Engineer: How does a nanobody grip a surface where exposed hydrophobic side chains lie among acidic ones, spread over helices and loops? That is the problem at this site on a response regulator from Alphaproteobacteria.

The target, possibly one domain of the protein, is: MRTIAVVDDSPSMLQGLGRLLSAHGFHVRTFASAEAFLEAYVECEADCLLLDIHLGGISGIDLQRQLIALGSELPVIMMTAIHNEVTRQEAFDAGCVAYLKKPFLSKLLIDAIGRIP

The starting nanobody is: EVQLVESGGGLVQPGGSLRLSCAASGFKYFGRNVIGWVRRAPGKGEELVARIIVGPGTTYYADSVKGRFTISADISKNTAYLQMNSLRVEDTAVYYCARLSLFATSPDDARIWGQGTLVTVSS

Here is the predicted structure of the unmutated complex.
């Protein structure tokens, strides 16, 4: 069973994504901040990170850069509500495997996770 | 289940060397871990002597062992090592391998412990 970590500072988004991903057979760990995820990073053993770009503390892109510096190969799917070409380019330059604009269809998320080997 | 098993302890004369090993099992992603060595000497508290963030190889050493001890890890073998050189009588202790949190600075940050291996430095 694959573990999906979700980082988003919206409680309703975490709740909804938690329900969606659990319904598709995933074990889900949710985090309200990048900092909370980093504290759990060692024990979480997530197989995929679903990551909001715009967080109240450390940004999603900064979190991904920190993970790369830690030697992590954790696949990251980015989410954002804000259309910004600079941010999109930064996300792909940082190595995210997919980039989803909110709101997105559940199928798009599930398909993106399915493309991770 | 996650386990850490230490080996390599023994009796050595001052100025000598020992290499401790910490074999890890049950970890899905060993490279994400922070592994440390904590020692407990008779009549003394616990001291975190060294730690490594396994993936990047980033290390920390207590002042008491800097320049004498080297921590390393081999991800392919799921094993961490402590090379102890220029050993002194005050290094005599039981040495424990421990899994630590990402930001660990003290023995209180240990989450999983091995059983320990005794190092005795005596002439």
């Amino acid at each position: 069973m694959r573990t999906i970590a979700v980082v988003d500072d919206s409680p309703s988004m975490l709740q909804g994504l938690g329900r969606l991903l659990s319904a598709h057979g995933f074990h889900v760990r949710t985090f309200a901040s990048a900092e909370a995820f980093l504290e759990a990073y060692v024990e979480c053993e997530a197989d995929c990170l679903l990551l909001d770009i715009h967080l109240g503390g450390i940004s999603g892109i900064d979190l991904q850069r920190q993970l790369i510096a830690l030697g992590s190969e954790l696949p990251v799917i980015m989410m954002t509500a804000i259309h910004n070409e600079v941010t999109r380019q930064e996300a792909f330059d940082a190595g995210c495997v997919a980039y989803l604009k909110k709101p997105f269809l559940s199928k798009l998320l599930i398909d993106a996770i399915g493309r991770i080997p | 289940e996650v386990q850490l098993v230490e080996s390599g302890g023994g009796l050595v004369q001052p100025g000598g060397s020992l290499r401790l090993s910490c074999a890890a099992s049950g970890f899905k992603y060993f490279g994400r871990n922070v592994i440390g060595w904590v020692r407990r000497a008779p009549g003394k508290g616990e001291e975190l002597v060294a730690r490594i963030i396994v993936g990047p190889g980033t290390t920390y050493y207590a002042d008491s062992v800097k320049g004498r001890f080297t921590i390393s890890a081999d991800i392919s073998k799921n094993t961490a090592y402590l090379q102890m050189n220029s050993l002194r009588v005050e290094d005599t202790a039981v040495y424990y391998c421990a899994r630590l949190s990402l930001f660990a600075t003290s023995p209180d940050d240990a989450r999983i412990w091995g059983q320990g291996t005794l190092v005795t430095v005596s002439s």

Analyst: Every structure and binding effect here comes from a prediction model, so each is a plausible guess rather than a measurement. Numbering runs sequentially along each chain, not by an antibody scheme.

Engineer: The first trial is Tyr29His, in the binder's CDR1. The tyrosine rests against target Glu45, makes a backbone hydrogen bond to it, and also hydrogen-bonds to Asp47. What happens?

Analyst: Predicted affinity decreases. Histidine keeps the Glu45 packing and the Asp47 bond but loses the backbone hydrogen bond, which may account for the cost. The starting design remains the current lead.

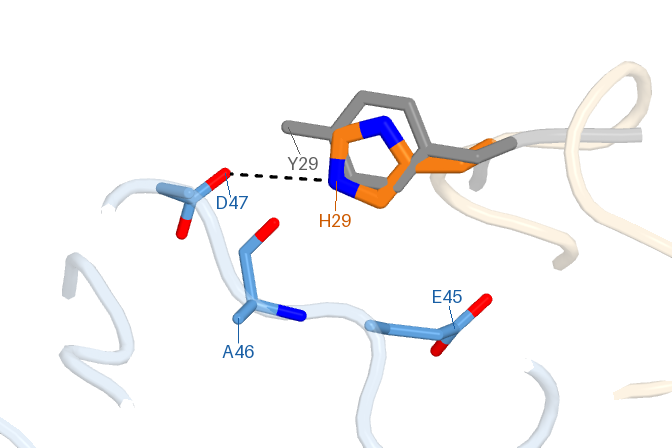
Tyr29His, with the old side chain in gray, the new one in orange, and target Glu45, Ala46 and Asp47 in blue. The close-ups each come from a single predicted structure, whose polar contacts are dashed; the discussion ignores those that don't recur across predictions.

Engineer: In CDR3, Leu102 lies against target Leu38 and Leu70. What does Leu102Asp do?

Analyst: It gives a far poorer predicted binder, with no reliably placed complex. Pressing a carboxylate against two leucines is probably costly, since it sheds water without finding a polar partner.

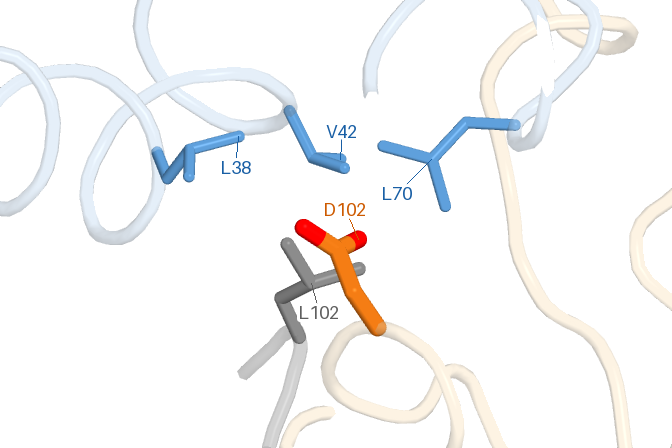
Leu102Asp, shown with target Leu38, Val42 and Leu70.

Engineer: Arg99, in the same loop, touches target Val42 and Glu43. How about Arg99Glu?

Analyst: Predicted affinity is much lower, and again the binding arrangement is uncertain. The likely cause is repulsion between the new glutamate and the target's acids.

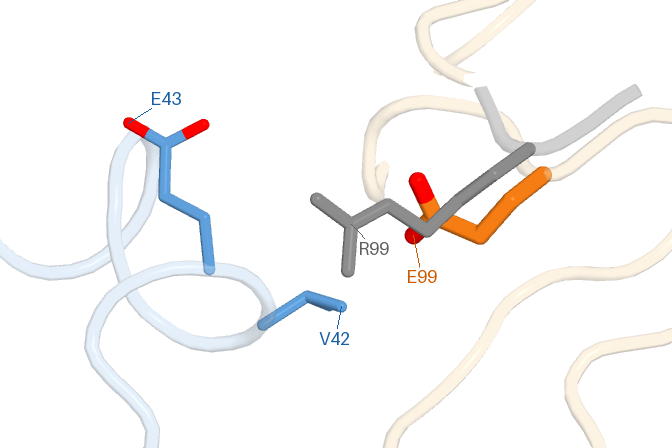
Arg99Glu beside target Val42 and Glu43.

Engineer: Pro56, in CDR2, sits against target Leu70. What comes of Pro56Ser?

Analyst: Predicted affinity increases, and this becomes the current lead. Serine keeps the Leu70 contact and adds a hydrogen bond between their backbones, plausibly because it has the amide hydrogen that proline lacks. Elsewhere, binder Arg111 gains a salt bridge to target Glu43, while binder Phe103 leaves target Leu38.

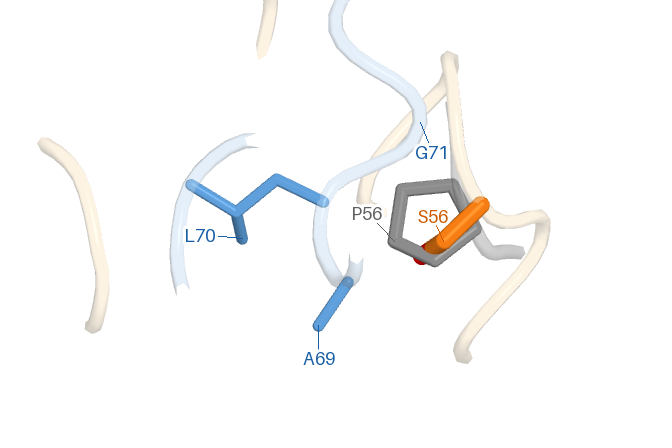
Pro56Ser with target Ala69, Leu70 and Gly71.

Engineer: Ser101, in CDR3, has no consistent contact with the target. What about Ser101Arg?

Analyst: That mutation is predicted to boost binding. Arginine forms a salt bridge with target Glu39, apparently supplying both the reach and the charge that serine lacks. The current lead now carries Pro56Ser + Ser101Arg.

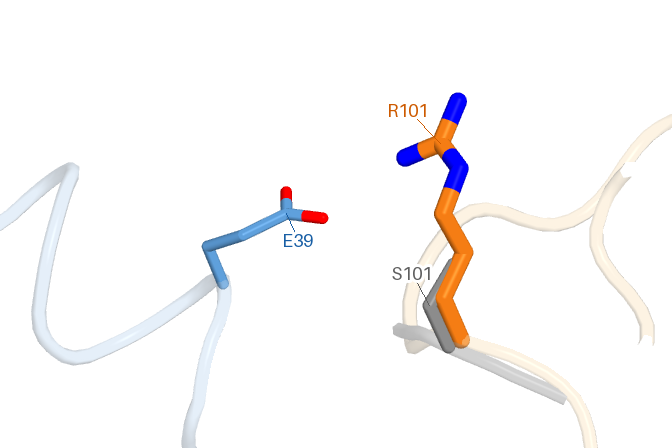
Ser101Arg and target Glu39.

Engineer: Tyr29His comes up again on this background, where the tyrosine still engages target Glu45 and Asp47. How does it fare?

Analyst: It is a predicted loss here too. The same backbone hydrogen bond to Glu45 disappears while the other contacts survive, suggesting that the smaller ring holds this stretch of CDR1 less well.

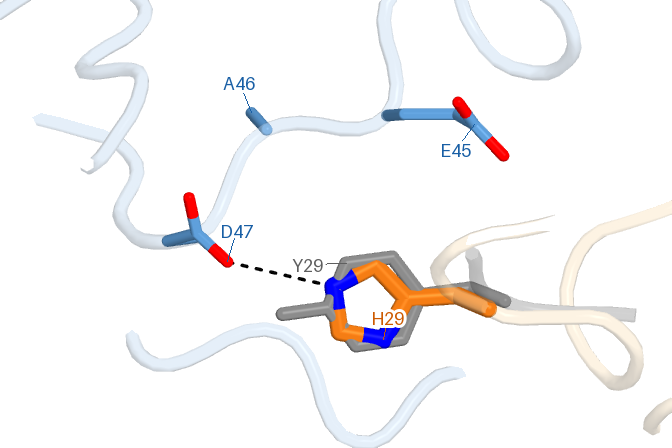
Tyr29His near target Glu45, Ala46 and Asp47.

Engineer: Binder Ser56 touches target Leu70 and bonds to its backbone. What follows from Ser56Asp?

Analyst: Predicted affinity is lower. Aspartate retains both interactions, so the contacts don't explain the result. Extra negative charge may be unwelcome near this acidic surface.

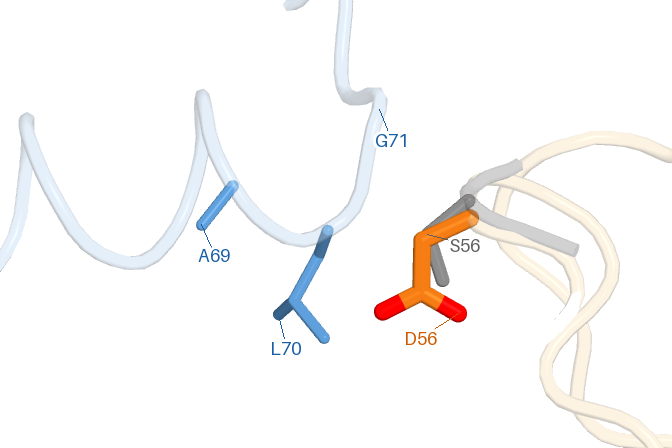
Ser56Asp alongside target Ala69, Leu70 and Gly71.

Engineer: And Tyr29Ala, which removes the ring from the binder residue that meets target Glu45 and Asp47?

Analyst: It is a poorer predicted binder. Alanine makes no lasting contact, presumably being too short. Binder Lys28 gains a hydrogen bond to the Glu45 backbone and binder Val34 meets target Val42, but these don't appear to compensate.

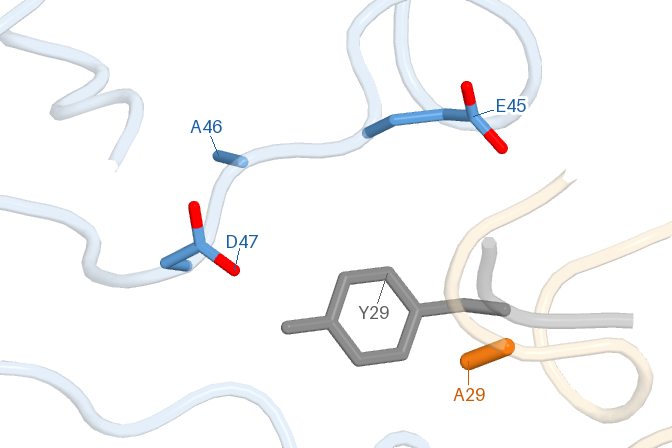
Tyr29Ala with target Glu45, Ala46 and Asp47.

Engineer: In the current lead, Leu102 nestles against target Leu38, Tyr41 and Leu70. What does Leu102Gln give?

Analyst: A large predicted loss. Glutamine keeps only the Leu70 contact. Since neutral glutamine and charged aspartate both fare badly, the common problem is probably a polar group replacing leucine on a hydrophobic patch.

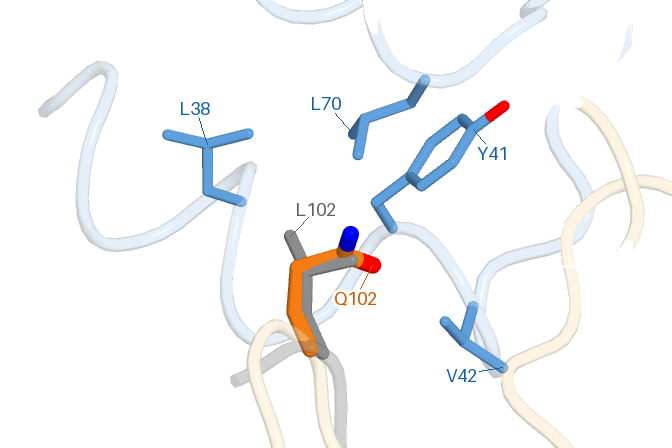
Leu102Gln among target Leu38, Tyr41, Val42 and Leu70.

Engineer: Arg32, in CDR1, lies along target Tyr41 and Leu74 and hydrogen-bonds to the Ala46 backbone. What happens with Arg32Val?

Analyst: Predicted affinity decreases sharply. Valine touches only Tyr41. It seems too short to reach Leu74, and its side chain cannot donate a hydrogen bond.

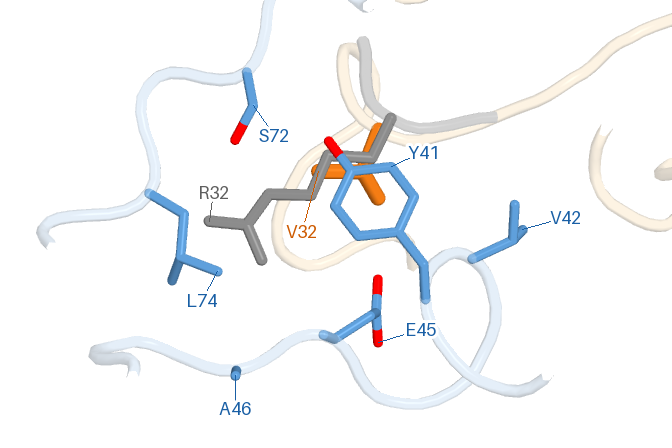
Arg32Val with target residues including Tyr41, Ala46 and Leu74.

Engineer: Binder Arg101 pairs with target Glu39. How does Arg101Glu compare?

Analyst: It is predicted to diminish binding greatly. The salt bridge goes, no stable contact replaces it, and binder Lys28 loses its packing against target Glu45. With arginine ahead of both serine and glutamate, positive charge appears to suit this position.

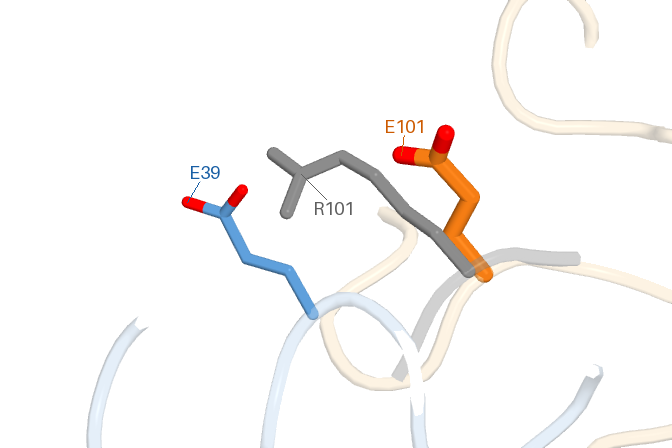
Arg101Glu and target Glu39.

Engineer: What about Arg32Leu, at the binder position that contacts target Tyr41, Ala46 and Leu74?

Analyst: Predicted affinity is far lower, and no dependable complex emerges from which to read contacts. Leucine is longer than valine, but presumably still cannot stand in for arginine's charged, hydrogen-bonding tip.

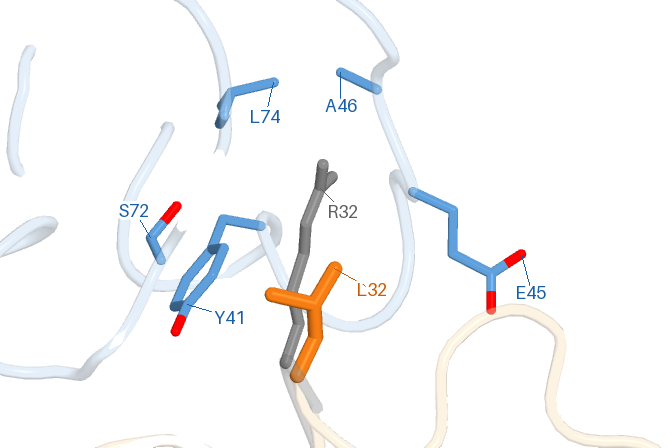
Arg32Leu near target Tyr41, Glu45, Ala46, Ser72 and Leu74.

Engineer: Arg32Phe offers those same target residues an aromatic ring. What is the result?

Analyst: A much poorer predicted binder, also without a trustworthy placement. A ring could in principle stack with Tyr41, but it offers the Ala46 backbone no hydrogen bond, which may be part of the trouble.

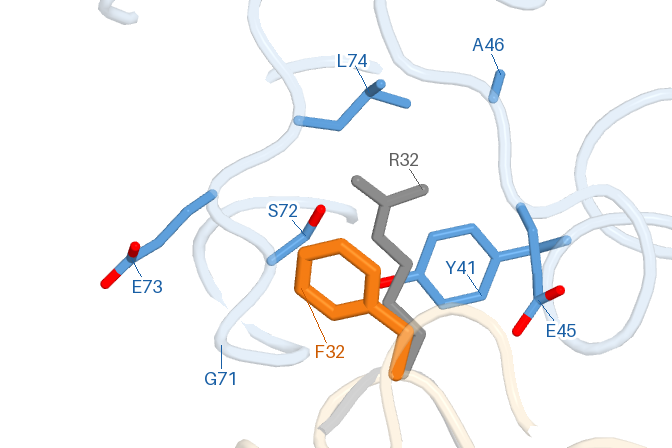
Arg32Phe laid onto the earlier design's pose, with target residues including Tyr41, Ala46 and Leu74.

Engineer: Next door in CDR1, Asn33 only grazes target Val42. What does Asn33Arg do?

Analyst: Predicted affinity is essentially unchanged, so the current lead keeps asparagine. On the target, the arginine hydrogen-bonds to the Val42 and Cys44 backbones, lies against Val42 and Glu43, and forms a salt bridge with Glu45. Binder Arg32, Arg99 and Leu102 each gain a contact too, while binder Lys28 and Arg99 lose their packing against Glu45 and Val42, respectively. The contacts alone don't explain the tie, though those losses and the cost of desolvating arginine may offset the additions.

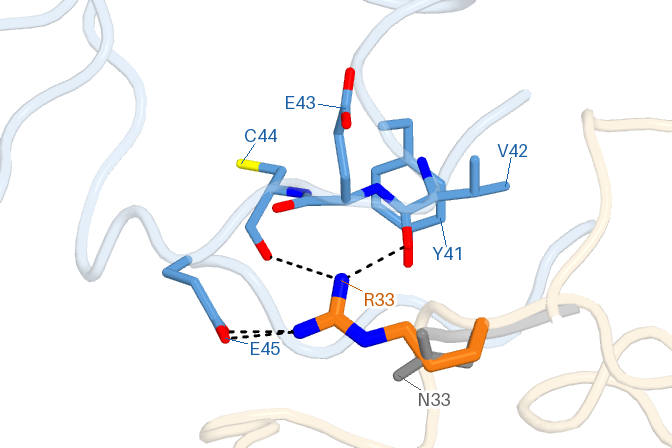
Asn33Arg beside target Tyr41, Val42, Glu43, Cys44 and Glu45.

Engineer: Arg32Trp puts a larger ring where the binder's arginine meets target Tyr41, Leu74 and the Ala46 backbone. How does that go?

Analyst: Predicted affinity decreases steeply. Tryptophan contacts target Tyr41, Glu45, Ala46 and Leu74, and binder Phe103 reaches target Leu70, but the Ala46 hydrogen bond is gone. Valine, leucine, phenylalanine and tryptophan all lack the guanidinium group, so its charge and hydrogen bonding probably matter more than filling the space.

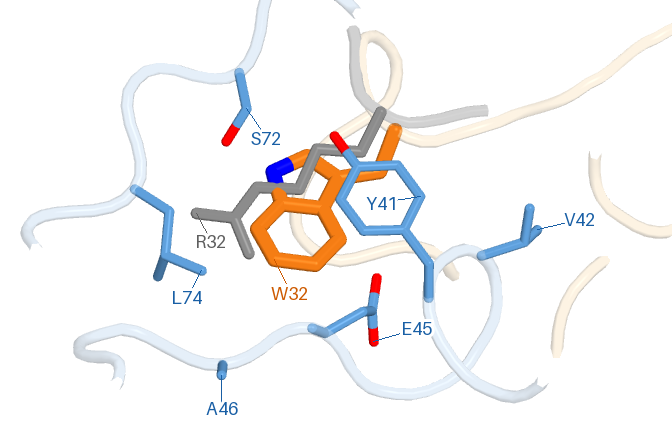
Arg32Trp among target residues including Tyr41, Glu45, Ala46 and Leu74.

Engineer: Ile53, in CDR2, leans on target Leu70. What about Ile53Trp?

Analyst: It is predicted to diminish binding. Despite its size, tryptophan only brushes Leu70. The broad, rigid ring likely fits here less well than the compact isoleucine.

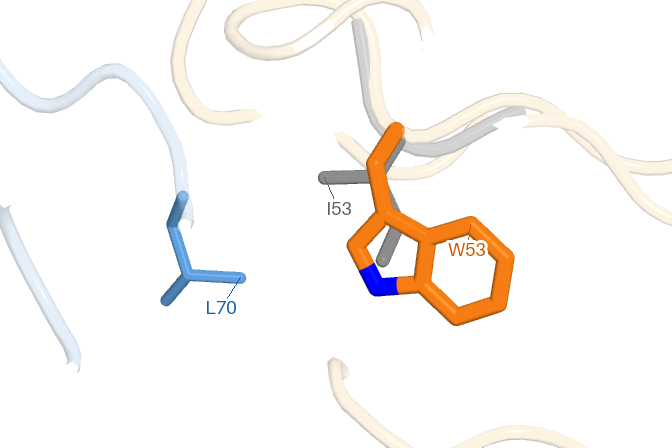
Ile53Trp next to target Leu70.

Engineer: Gly31, in CDR1, makes no persistent contact with the target. What happens with Gly31Arg?

Analyst: Predicted affinity is higher, and the mutation joins the current lead. Arginine forms a salt bridge with target Glu73, lies along Ser72 and Glu73, and hydrogen-bonds to the Gly71 backbone. Binder Arg32 also picks up packing against Ser72 and a bond to its backbone. The gain plausibly comes from the two arginines holding this target loop together.

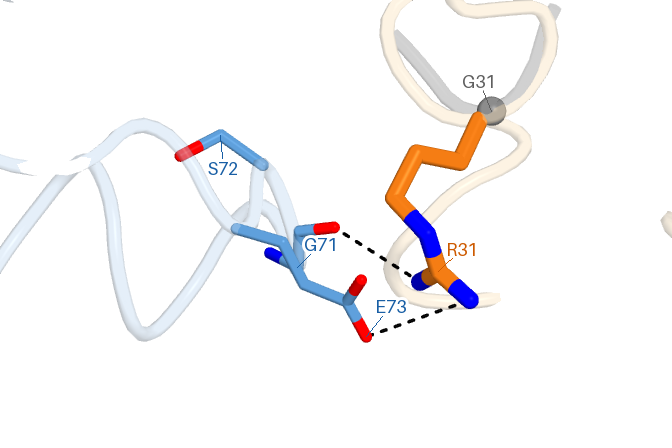
Gly31Arg with target Gly71, Ser72 and Glu73.

Engineer: Which design comes out best overall?

Analyst: The one carrying Gly31Arg + Pro56Ser + Ser101Arg. It is a far better predicted binder than the starting nanobody, and its interface is modelled with confidence.

Its sequence is: EVQLVESGGGLVQPGGSLRLSCAASGFKYFRRNVIGWVRRAPGKGEELVARIIVGSGTTYYADSVKGRFTISADISKNTAYLQMNSLRVEDTAVYYCARLRLFATSPDDARIWGQGTLVTVSS

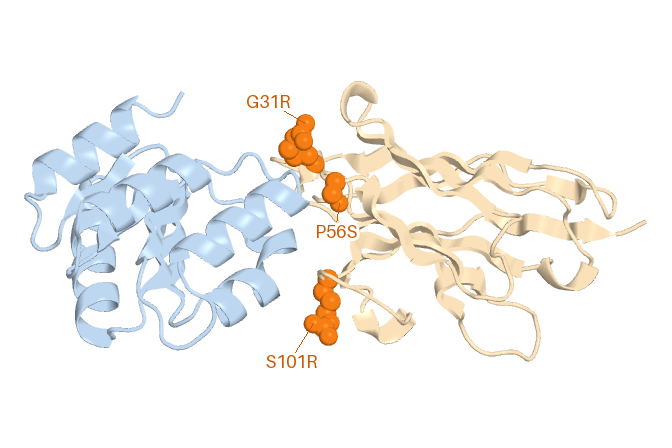
The whole final complex, with the target in pale blue, the binder in pale orange, and the side chains from Gly31Arg + Pro56Ser + Ser101Arg as orange spheres.

Engineer: So what does this target want from a binder?

Analyst: The predictions favor aliphatic side chains on its hydrophobic helical patch. Binder Leu102 covers target Leu38, Tyr41 and Leu70, binder Ile53 adds to the cover on Leu70, and binder Val34 and Arg99 meet target Val42. At binder position 56, they favor a small, neutral serine, whose backbone can pair with that of Leu70.

Around that patch, they favor well-placed positive charges and hydrogen bond donors. Binder Lys28 and Tyr29 engage target Glu45 and Asp47, and binder Arg31 pairs with target Glu73. Binder Arg32 combines packing against target Tyr41 and Leu74 with bonds to the Ala46 and Ser72 backbones. Arginine is also preferred at binder position 101, although its salt bridge to target Glu39 is not among the final model's contacts, so that explanation is less certain.

In the binder, the predictions argue against acids at 56, 99, 101 and 102, a polar replacement for Leu102, hydrophobic replacements for Arg32, smaller residues in place of Tyr29, and a bulky ring at 53. Nor do they reward every added charge or contact: arginine at 33 touches much more of the target and leaves predicted affinity about the same.